Side-chain choices in an antibody against phospholipase A2

A helix-borne phenylalanine, met by several antibody side chains at once, is the landmark of this site on phospholipase A2 from Desmophyllum pertusum. Around it lie other greasy residues, a basic stretch near the N terminus and a loop rich in glycine and cysteine. Every structure and binding change described here is computed by a structure prediction model, and none is measured.

Target: MFLTRSTKRGLTEFGIMVLCTTKRNPFDYNLYGCYCGFGGKGEPVDEIDRCCEIHDGCYHQVHASESPVCPSSSSVYLKPYFIEGCNGCASKNDACQLAICECDSAAAKCFAKHEYNENFRNYPQSKCE

Starting antibody Fv: VH: QVQLVQSGAEVKKPGSSVKVSCKASGGTLSNDEISWVRQAPGQGLEWMGSIIPIFDILNYAQKFQGRVTITADESTSTAYMELSSLRSEDTAVYYCARGVFFILFHWGQGTLVTVSS VL: DIQMTQSPSSVSASVGDRVTITCRASQGIRKAVNWYQQKPGKAPKLLIYAADDLYSGVPSRFSGSGSGTDFTLTISSLQPEDFATYYCQQSGNGATFGQGTKVEIK

Predicted starting complex, target first:
């Protein structure tokens, strides 16, 4: 692991949180339901999908508000941060890192509270209206 | 500075196998997502599969399922792609690429594999 | 696997022209599309990820748009160094590339 590589560790760190917290392959959440993965619309199909809807909103808040904590959307997806434990956020994160880490931590904890439903893996996006 | 350095060009006979290496200079691959992408002469890019060593996660493109094996050796910071039952249409440049959720932001120099009788 | 259909296959353009390249996914993939530039004999370089996010160090004349199945890469004012082949790539389920668009000097 190259500790100086910003973009890889951010997405990898979320993956680490999800794996550590849920014991499930993090890629199982890509294109799950209507919200898990990049983007989303419509009504969440279950509680896992609602976790993803909330996570999407969390990311939007950190860069799109009038006083954004993160100056660009690229900072949200690719900025590395420091994990503490399975799903905590280390105190040495800067404000943007902390905001992103907290979004990811909440999502990982949310996933762990709910049952994964294989019927919503690779869900037909036309049903998300 | 981190770079992905691939093994040298290879010439292979039909029916044989090739194993291409991809080494991360000055670091480790344990947290990396490493993809393999090939490009036949004059053709487009074709994703073959990926590995995330720390998660022991493998993904293979359906076209290559059964013929490709992707591995990693964390002690040497090296990923490998082995393609078996080679055919002339497997002649291509083979790239490794570091990514995050299939966003491939850092690429190796490529390895030419030529399959000919 | 998700198929990506890219058009046009080639564009003949002059420096300063606005160039638009489109990509269509065989099924909805939200914003899980990335764009790459490749010059002859070189590895591809990432330009845009997540449909519309500019990768670090990429000039602002490059932009992306789209969601669902239809995606666009735009070069607002073509520069001499932009003559290259461009690929879209889905990242929703694995990684499937479009067939490429060659942008060449008129």
């Amino acid at each position: 692991m190259f500790l100086t590589r910003s973009t890889k560790r951010g997405l990898t760190e979320f993956g680490i949180m999800v794996l550590c917290t849920t014991k499930r392959n993090p890629f199982d959440y890509n294109l799950y339901g209507c919200y898990c993965g990049f983007g989303g619309k419509g009504e969440p199909v279950d509680e896992i999908d609602r976790c993803c809807e909330i996570h999407d909103g969390c990311y939007h808040q950190v860069h799109a508000s009038e006083s954004p904590v993160c100056p660009s959307s690229s900072s949200v997806y690719l900025k590395p941060y420091f994990i503490e434990g399975c799903n905590g956020c280390a105190s040495k994160n800067d404000a943007c890192q902390l905001a992103i880490c907290e979004c990811d931590s909440a999502a990982a904890k949310c996933f762990a509270k709910h049952e994964y439903n294989e019927n919503f893996r690779n869900y037909p996006q036309s049903k998300c209206e | 500075q981190v770079q992905l350095v691939q093994s040298g060009a290879e010439v292979k006979k039909p029916g044989s196998s090739v194993k291409v290496s991809c080494k991360a200079s000055g670091g480790t691959l344990s947290n990396d997502e490493i993809s393999w992408v090939r490009q036949a002469p004059g053709q487009g890019l074709e994703w073959m599969g990926s590995i995330i060593p720390i998660f022991d996660i493998l993904n293979y493109a359906q076209k290559f399922q059964g013929r490709v094996t992707i591995t990693a050796d964390e002690s040497t910071s090296t990923a490998y792609m082995e393609l078996s039952s080679l055919r002339s249409e497997d002649t291509a440049v083979y790239y490794c690429a570091r990514g995050v959720f299939f966003i491939l932001f850092h690429w190796g120099q490529g390895t030419l594999v030529t399959v000919s009788s | 696997d998700i198929q990506m259909t890219q058009s046009p296959s080639s564009v003949s353009a002059s420096v300063g022209d606005r160039v638009t390249i489109t990509c269509r996914a065989s099924q909805g993939i939200r914003k899980a599309v990335n764009w790459y530039q490749q010059k002859p004999g070189k590895a591809p370089k990432l330009l845009i990820y997540a449909a519309d996010d500019l990768y670090s160090g990429v000039p602002s004349r490059f932009s992306g748009s789209g969601s669902g199945t239809d995606f666009t890469l735009t070069i607002s004012s073509l520069q001499p160094e932009d003559f290259a082949t461009y690929y879209c790539q889905q990242s929703g389920n694995g990684a499937t590339f479009g067939q490429g668009t060659k942008v060449e000097i008129k």

Numbering runs sequentially along each chain, and antibody positions are marked VH or VL. The landmark is target F27. Each mutant is compared with the parent, meaning the best design up to that point.

Mutant 1. The mutations are I to R at VH position 52, in CDR-H2, and Y to Q at VL position 49, in the framework. VH I52 rests against target F27, while VL Y49 lies along target S74, Y77 and L78 and hydrogen-bonds to the S74 backbone. The pair is expected to reduce affinity, and the parent stays. The model cannot place this mutant reliably. Both mutations put polar groups where nonpolar surfaces meet, so either could be responsible.

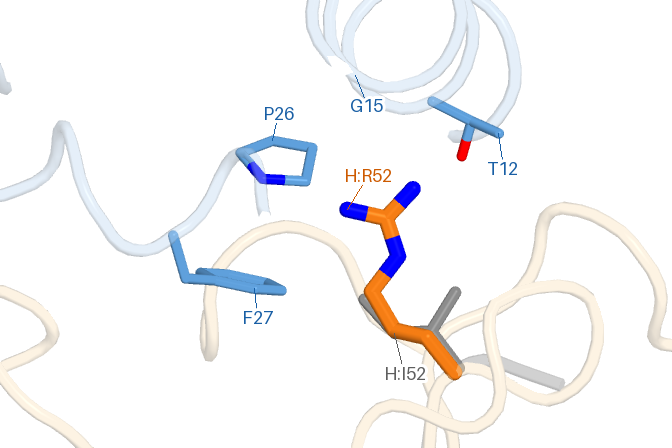
VH I52R near target P26 and F27, with the mutant laid onto the parent's pose, the old side chain gray, the new one orange and target residues blue. Only one of the repeated predictions is pictured each time, with dashes for its possible hydrogen bonds; the text counts only contacts that most of the models share.

Mutant 2. In CDR-H2, F to M at VH position 55 replaces a ring that touches the helical target residues I16 and L19. This is predicted to strengthen binding, and the mutant becomes the parent. Methionine keeps both contacts and also reaches target G15 and P26, while neighboring VH I54 now meets I16. A flexible, unbranched chain probably follows this surface more closely than a rigid ring can.

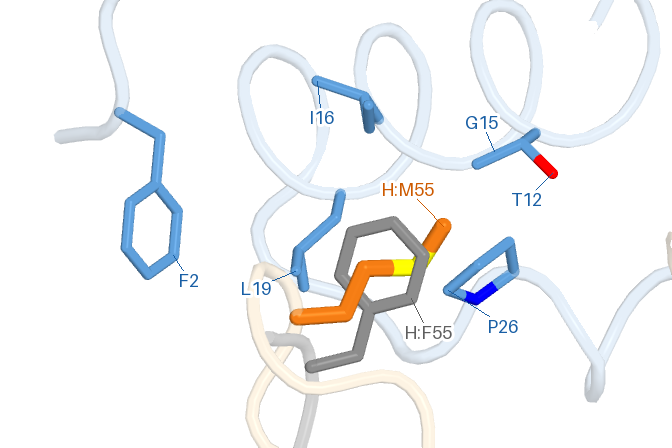
VH F55M with target G15, I16, L19 and P26.

Mutant 3. M to I at VH position 55 comes with D to V at VL position 53, in CDR-L2. The methionine spans target G15, I16, L19 and P26, whereas the aspartate only grazes target Y77. Together they are predicted to be severely damaging, and neither is kept. No dependable pose emerges. Shorter, branched isoleucine may lack methionine's reach, but the loss of a polar VL residue could matter too.

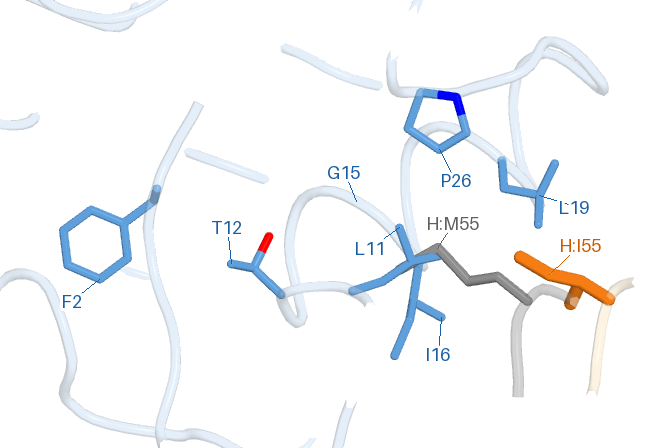
VH M55I with target G15, I16, L19 and P26.

Mutant 4. Y to D at VL position 55 removes a CDR-L2 ring that leans on target L78. The mutation is predicted to weaken binding and is dropped. Aspartate finds no lasting partner, and VH V100 loses its own contact with L78. A short, charged side chain is probably a poor cover for leucine, and the tyrosine may also help seat nearby residues.

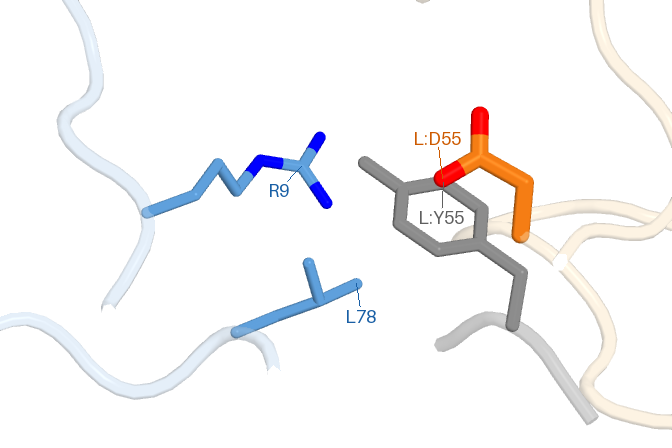
VL Y55D with target R9 and L78.

Mutant 5. The mutation is R to K at VL position 30, in CDR-L1. The arginine touches target L31, C34, Y35, F38, G39 and Q125, hydrogen-bonding to Q125 and to the backbone of Y32, G33, C34 and C36. The swap is predicted to be tolerated, with essentially no change, so the parent stands. Lysine still touches C34, F38, G39 and Q125, but its hydrogen bonding shrinks to the C36 backbone. A long, positive side chain reaching the loop's carbonyls may be enough, without arginine's fuller network.

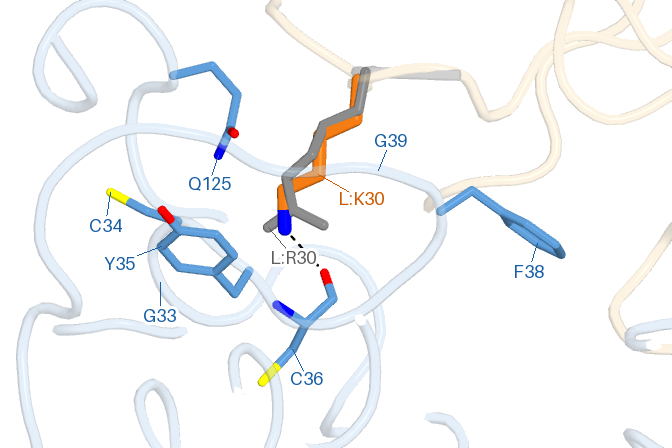
VL R30K with target G33, C34, Y35, C36, F38, G39 and Q125.

Mutant 6. G to L at VL position 92 adds a side chain where the CDR-L3 backbone hydrogen-bonds to target N30. This is expected to reduce affinity sharply, and glycine is retained. The model finds no convincing arrangement for the complex. Such a close backbone approach may leave little room for a side chain, or may need a conformation that glycine adopts most easily.

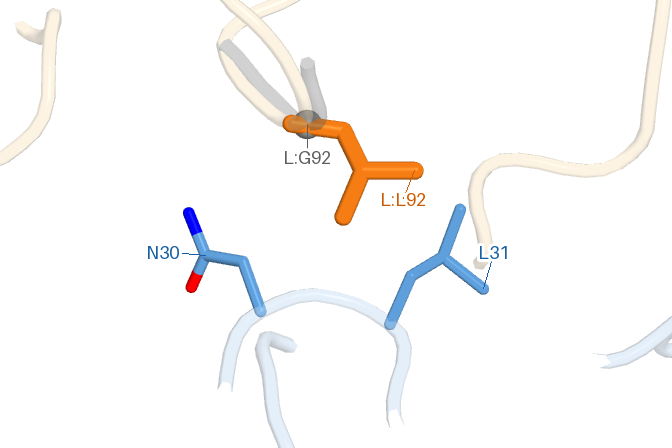
VL G92L with target N30 and L31.

Mutant 7. N to D at VH position 31, in CDR-H1, is paired with S to N at VL position 91, in CDR-L3. VH N31 touches target T7, and the VL S91 backbone hydrogen-bonds to target N30. The combination is predicted to be advantageous, and both mutations pass into the new parent. VH D31 hydrogen-bonds to T7 and VL N91 keeps the backbone bond, although VL K31 loses side-chain contact with target F38 and G39. An added negative charge plausibly suits the nearby target R5, K8 and R9, but neither mutation is tested alone.

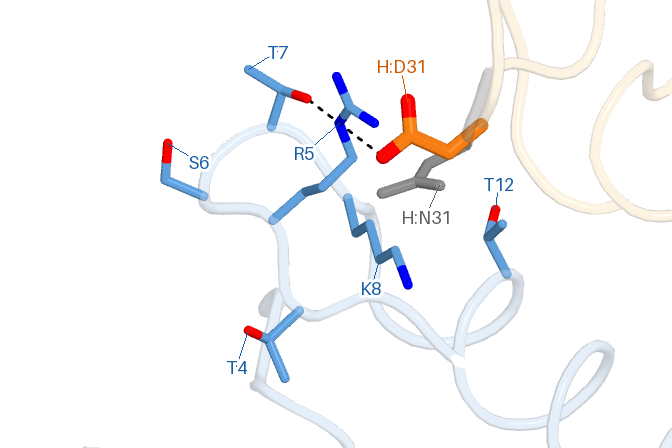
VH N31D with target R5, S6, T7 and K8.

Mutant 8. F to W at VH position 101, in CDR-H3, accompanies R to K at VL position 30. The phenylalanine contacts target L11 and F27, and the arginine is bonded to target Q125 and the loop backbone around C36. The pair is expected to enhance affinity, making this the parent. Tryptophan gives up L11 but bridges target F27 and F38, lysine sits as in mutant 5, and VL K31 regains F38. Since lysine alone is neutral in an earlier parent, the larger ring linking two target aromatics is the likelier source of the gain.

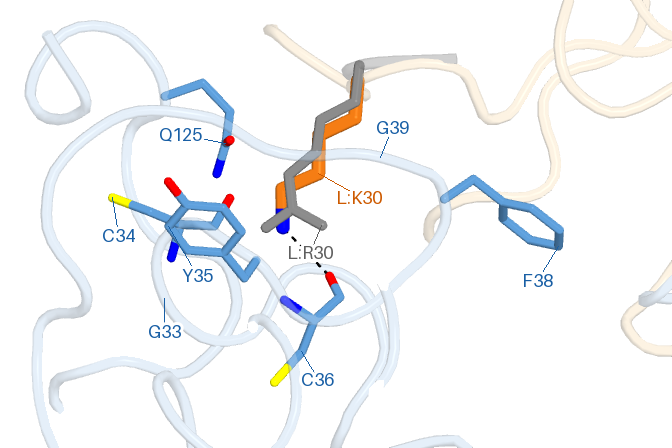
VL R30K with target C34, C36, F38, G39 and Q125.

Mutant 9. Here M to L at VH position 55 joins W to F at VH position 101. The methionine covers target G15, I16, L19 and P26, and the tryptophan lies against target F27 and F38. Binding is predicted to weaken, so the parent is unchanged. Leucine reaches only I16 and L19, and phenylalanine returns to L11 and F27, leaving F38. Both seem to sacrifice useful reach, though their shares of the loss cannot be separated.

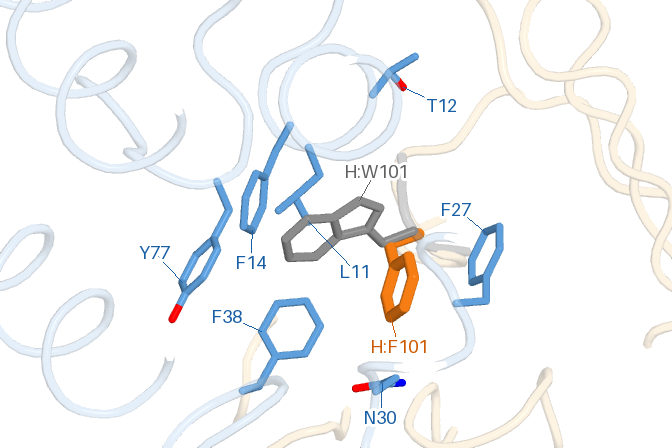
VH W101F with target L11, F27 and F38.

Mutant 10. The mutations are F to Y at VH position 102, in CDR-H3, and G to N at VL position 92. The phenylalanine presses against target F27, and the glycine now only brushes target N30 and L31. A large drop in affinity is expected, and both are discarded. Tyrosine keeps F27, and VL N92 touches L31 and makes a backbone hydrogen bond to N30, but VL N91 loses its bond to that residue. Together with mutant 6, this casts suspicion on replacing the glycine, although the tyrosine hydroxyl may also carry a cost.

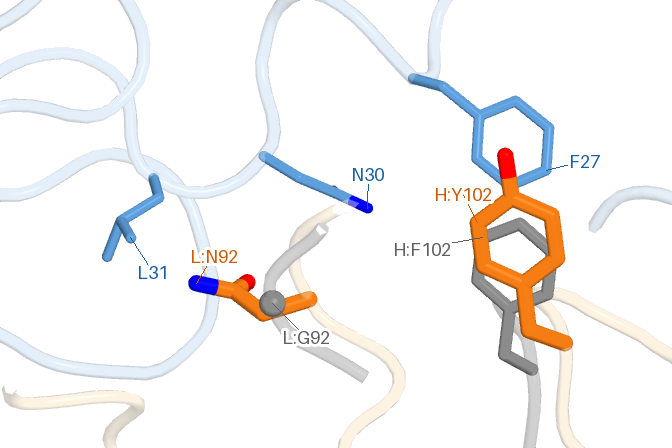
VL G92N and VH F102Y with target F27, N30 and L31.

Mutant 11. L to P at VH position 29 alters a CDR-H1 residue with no persistent target contact. Predicted binding is about the same, and the parent remains. Proline makes only glancing contact with target R5. The position probably contributes little directly to the interface.

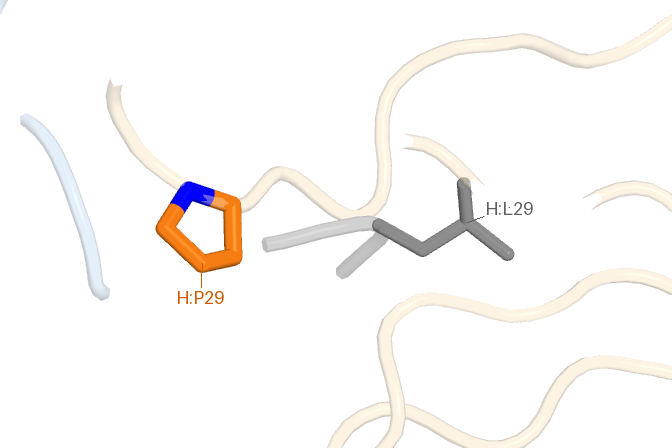
VH L29P, with the parent laid onto the mutant's pose and no target residue close enough to draw.

Mutant 12. CDR-L1 receives K to Q at VL position 30 and A to V at VL position 32. The lysine hydrogen-bonds to the target C36 backbone, and both residues touch target F38. These mutations are predicted to be highly damaging and are not adopted. Glutamine hydrogen-bonds to target Q125 and the C34 and F38 backbone, and valine still meets F38. However, VH W101 loses F38 and VH D31 loses contact with target K8. The missing positive charge or crowding by valine could outweigh the new hydrogen bonds.

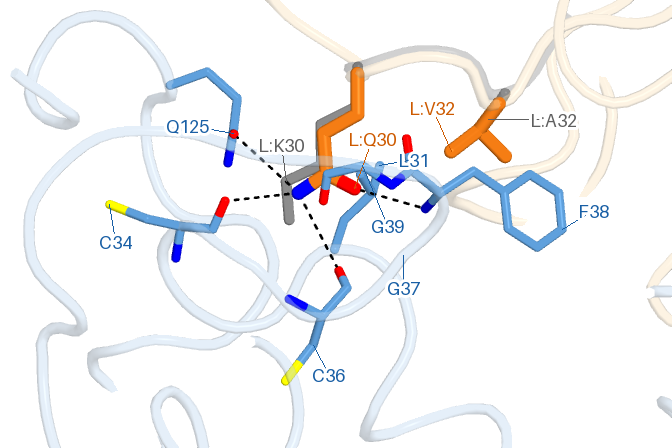
VL K30Q and A32V with target C34, C36, F38, G39 and Q125.

Mutant 13. In CDR-H3, R to K at VH position 98 is combined with I to V at VH position 103. The arginine sits near the like-charged target K8, and the isoleucine contacts target F38 and L78. The pair is expected to reduce affinity, leaving the parent in place. Lysine has no stable target contact, while valine loses F38 and scarcely reaches L78. Lost hydrophobic contact is a plausible cause, though the arginine might also support the loop's shape.

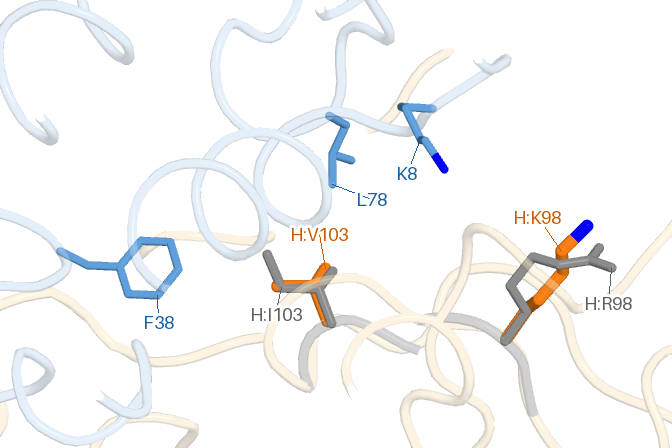
VH I103V and R98K with target K8, F38 and L78.

Mutant 14. V to L at VH position 100, in CDR-H3, comes with Y to P at VL position 49. The valine touches target L11 and L78, and the tyrosine lies along target S75, Y77 and L78, hydrogen-bonding to S75. The result is predicted to be damaging, and neither mutation is carried forward. Leucine adds target R9 and T12, and VL D53 picks up Y77, but proline only skims Y77 and VL A32 loses target F38. Removing the tyrosine, or distorting the framework with proline, may mask any benefit from leucine.

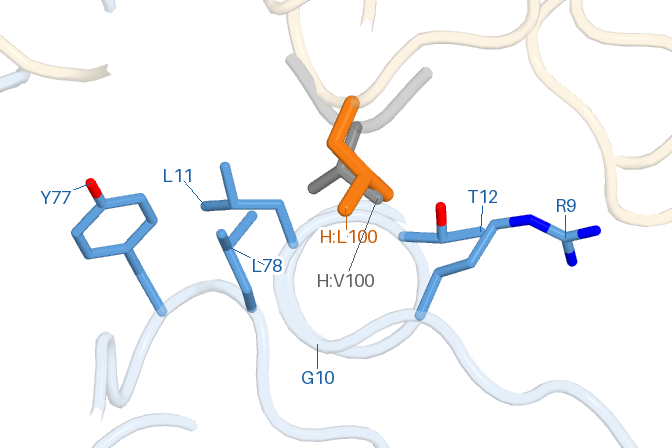
VH V100L with target R9, L11, T12 and L78.

Mutant 15. G to F at VH position 99, in CDR-H3, is paired with K to R at VL position 30. The glycine has no regular target contact, while the lysine meets target C34, F38, G39, Q125 and the C36 backbone. This is predicted to weaken binding greatly, so the parent holds. The model settles on no trustworthy pose. Arginine is accommodated in earlier parents, which points toward the bulky phenylalanine disrupting CDR-H3, without proving it.

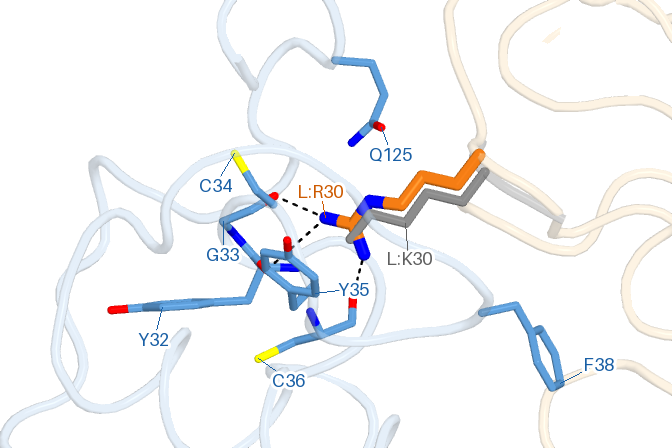
VL K30R with target G33, C34, Y35, C36, F38 and Q125.

The best design overall is mutant 8, which carries VH N31D, F55M and F101W with VL R30K and S91N. It is predicted to bind far better than the starting antibody, and its modelled interface is moderately confident.

Final Fv: VH: QVQLVQSGAEVKKPGSSVKVSCKASGGTLSDDEISWVRQAPGQGLEWMGSIIPIMDILNYAQKFQGRVTITADESTSTAYMELSSLRSEDTAVYYCARGVWFILFHWGQGTLVTVSS VL: DIQMTQSPSSVSASVGDRVTITCRASQGIKKAVNWYQQKPGKAPKLLIYAADDLYSGVPSRFSGSGSGTDFTLTISSLQPEDFATYYCQQNGNGATFGQGTKVEIK

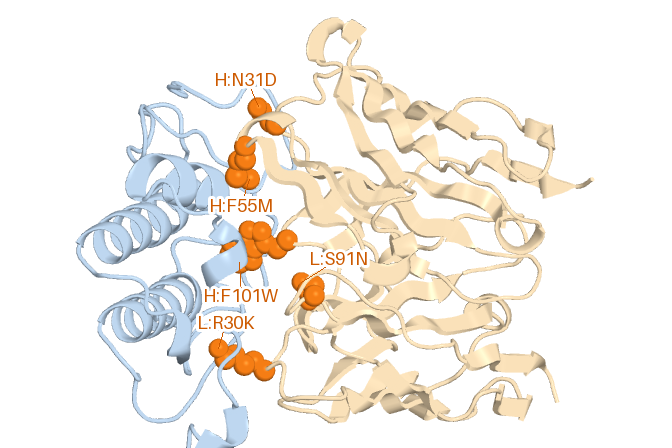
The final complex, with the target pale blue, the antibody pale orange and side chains that differ from the start shown as orange spheres.

For this target, the predictions favor broad hydrophobic coverage. Target F27 is surrounded by VH I52, I57, W101 and F102, with the large ring at VH 101 extending to target F38. The helical patch of G15, I16, L19 and P26 suits a flexible methionine at VH 55. Target L78 is covered by VL Y49 and Y55 and by VH V100 and I103.

At the polar parts of the site, the predictions favor aspartates at VH 31 and 32 beside target K8, with D32 forming a salt bridge. They also favor lysine or arginine at VL 30, reaching the target C36 backbone, and a VL 91 backbone hydrogen bond to target N30. They argue against charged or shorter side chains on the hydrophobic patches and against replacing the glycines at VL 92 and VH 99, although much of that evidence comes from paired mutations.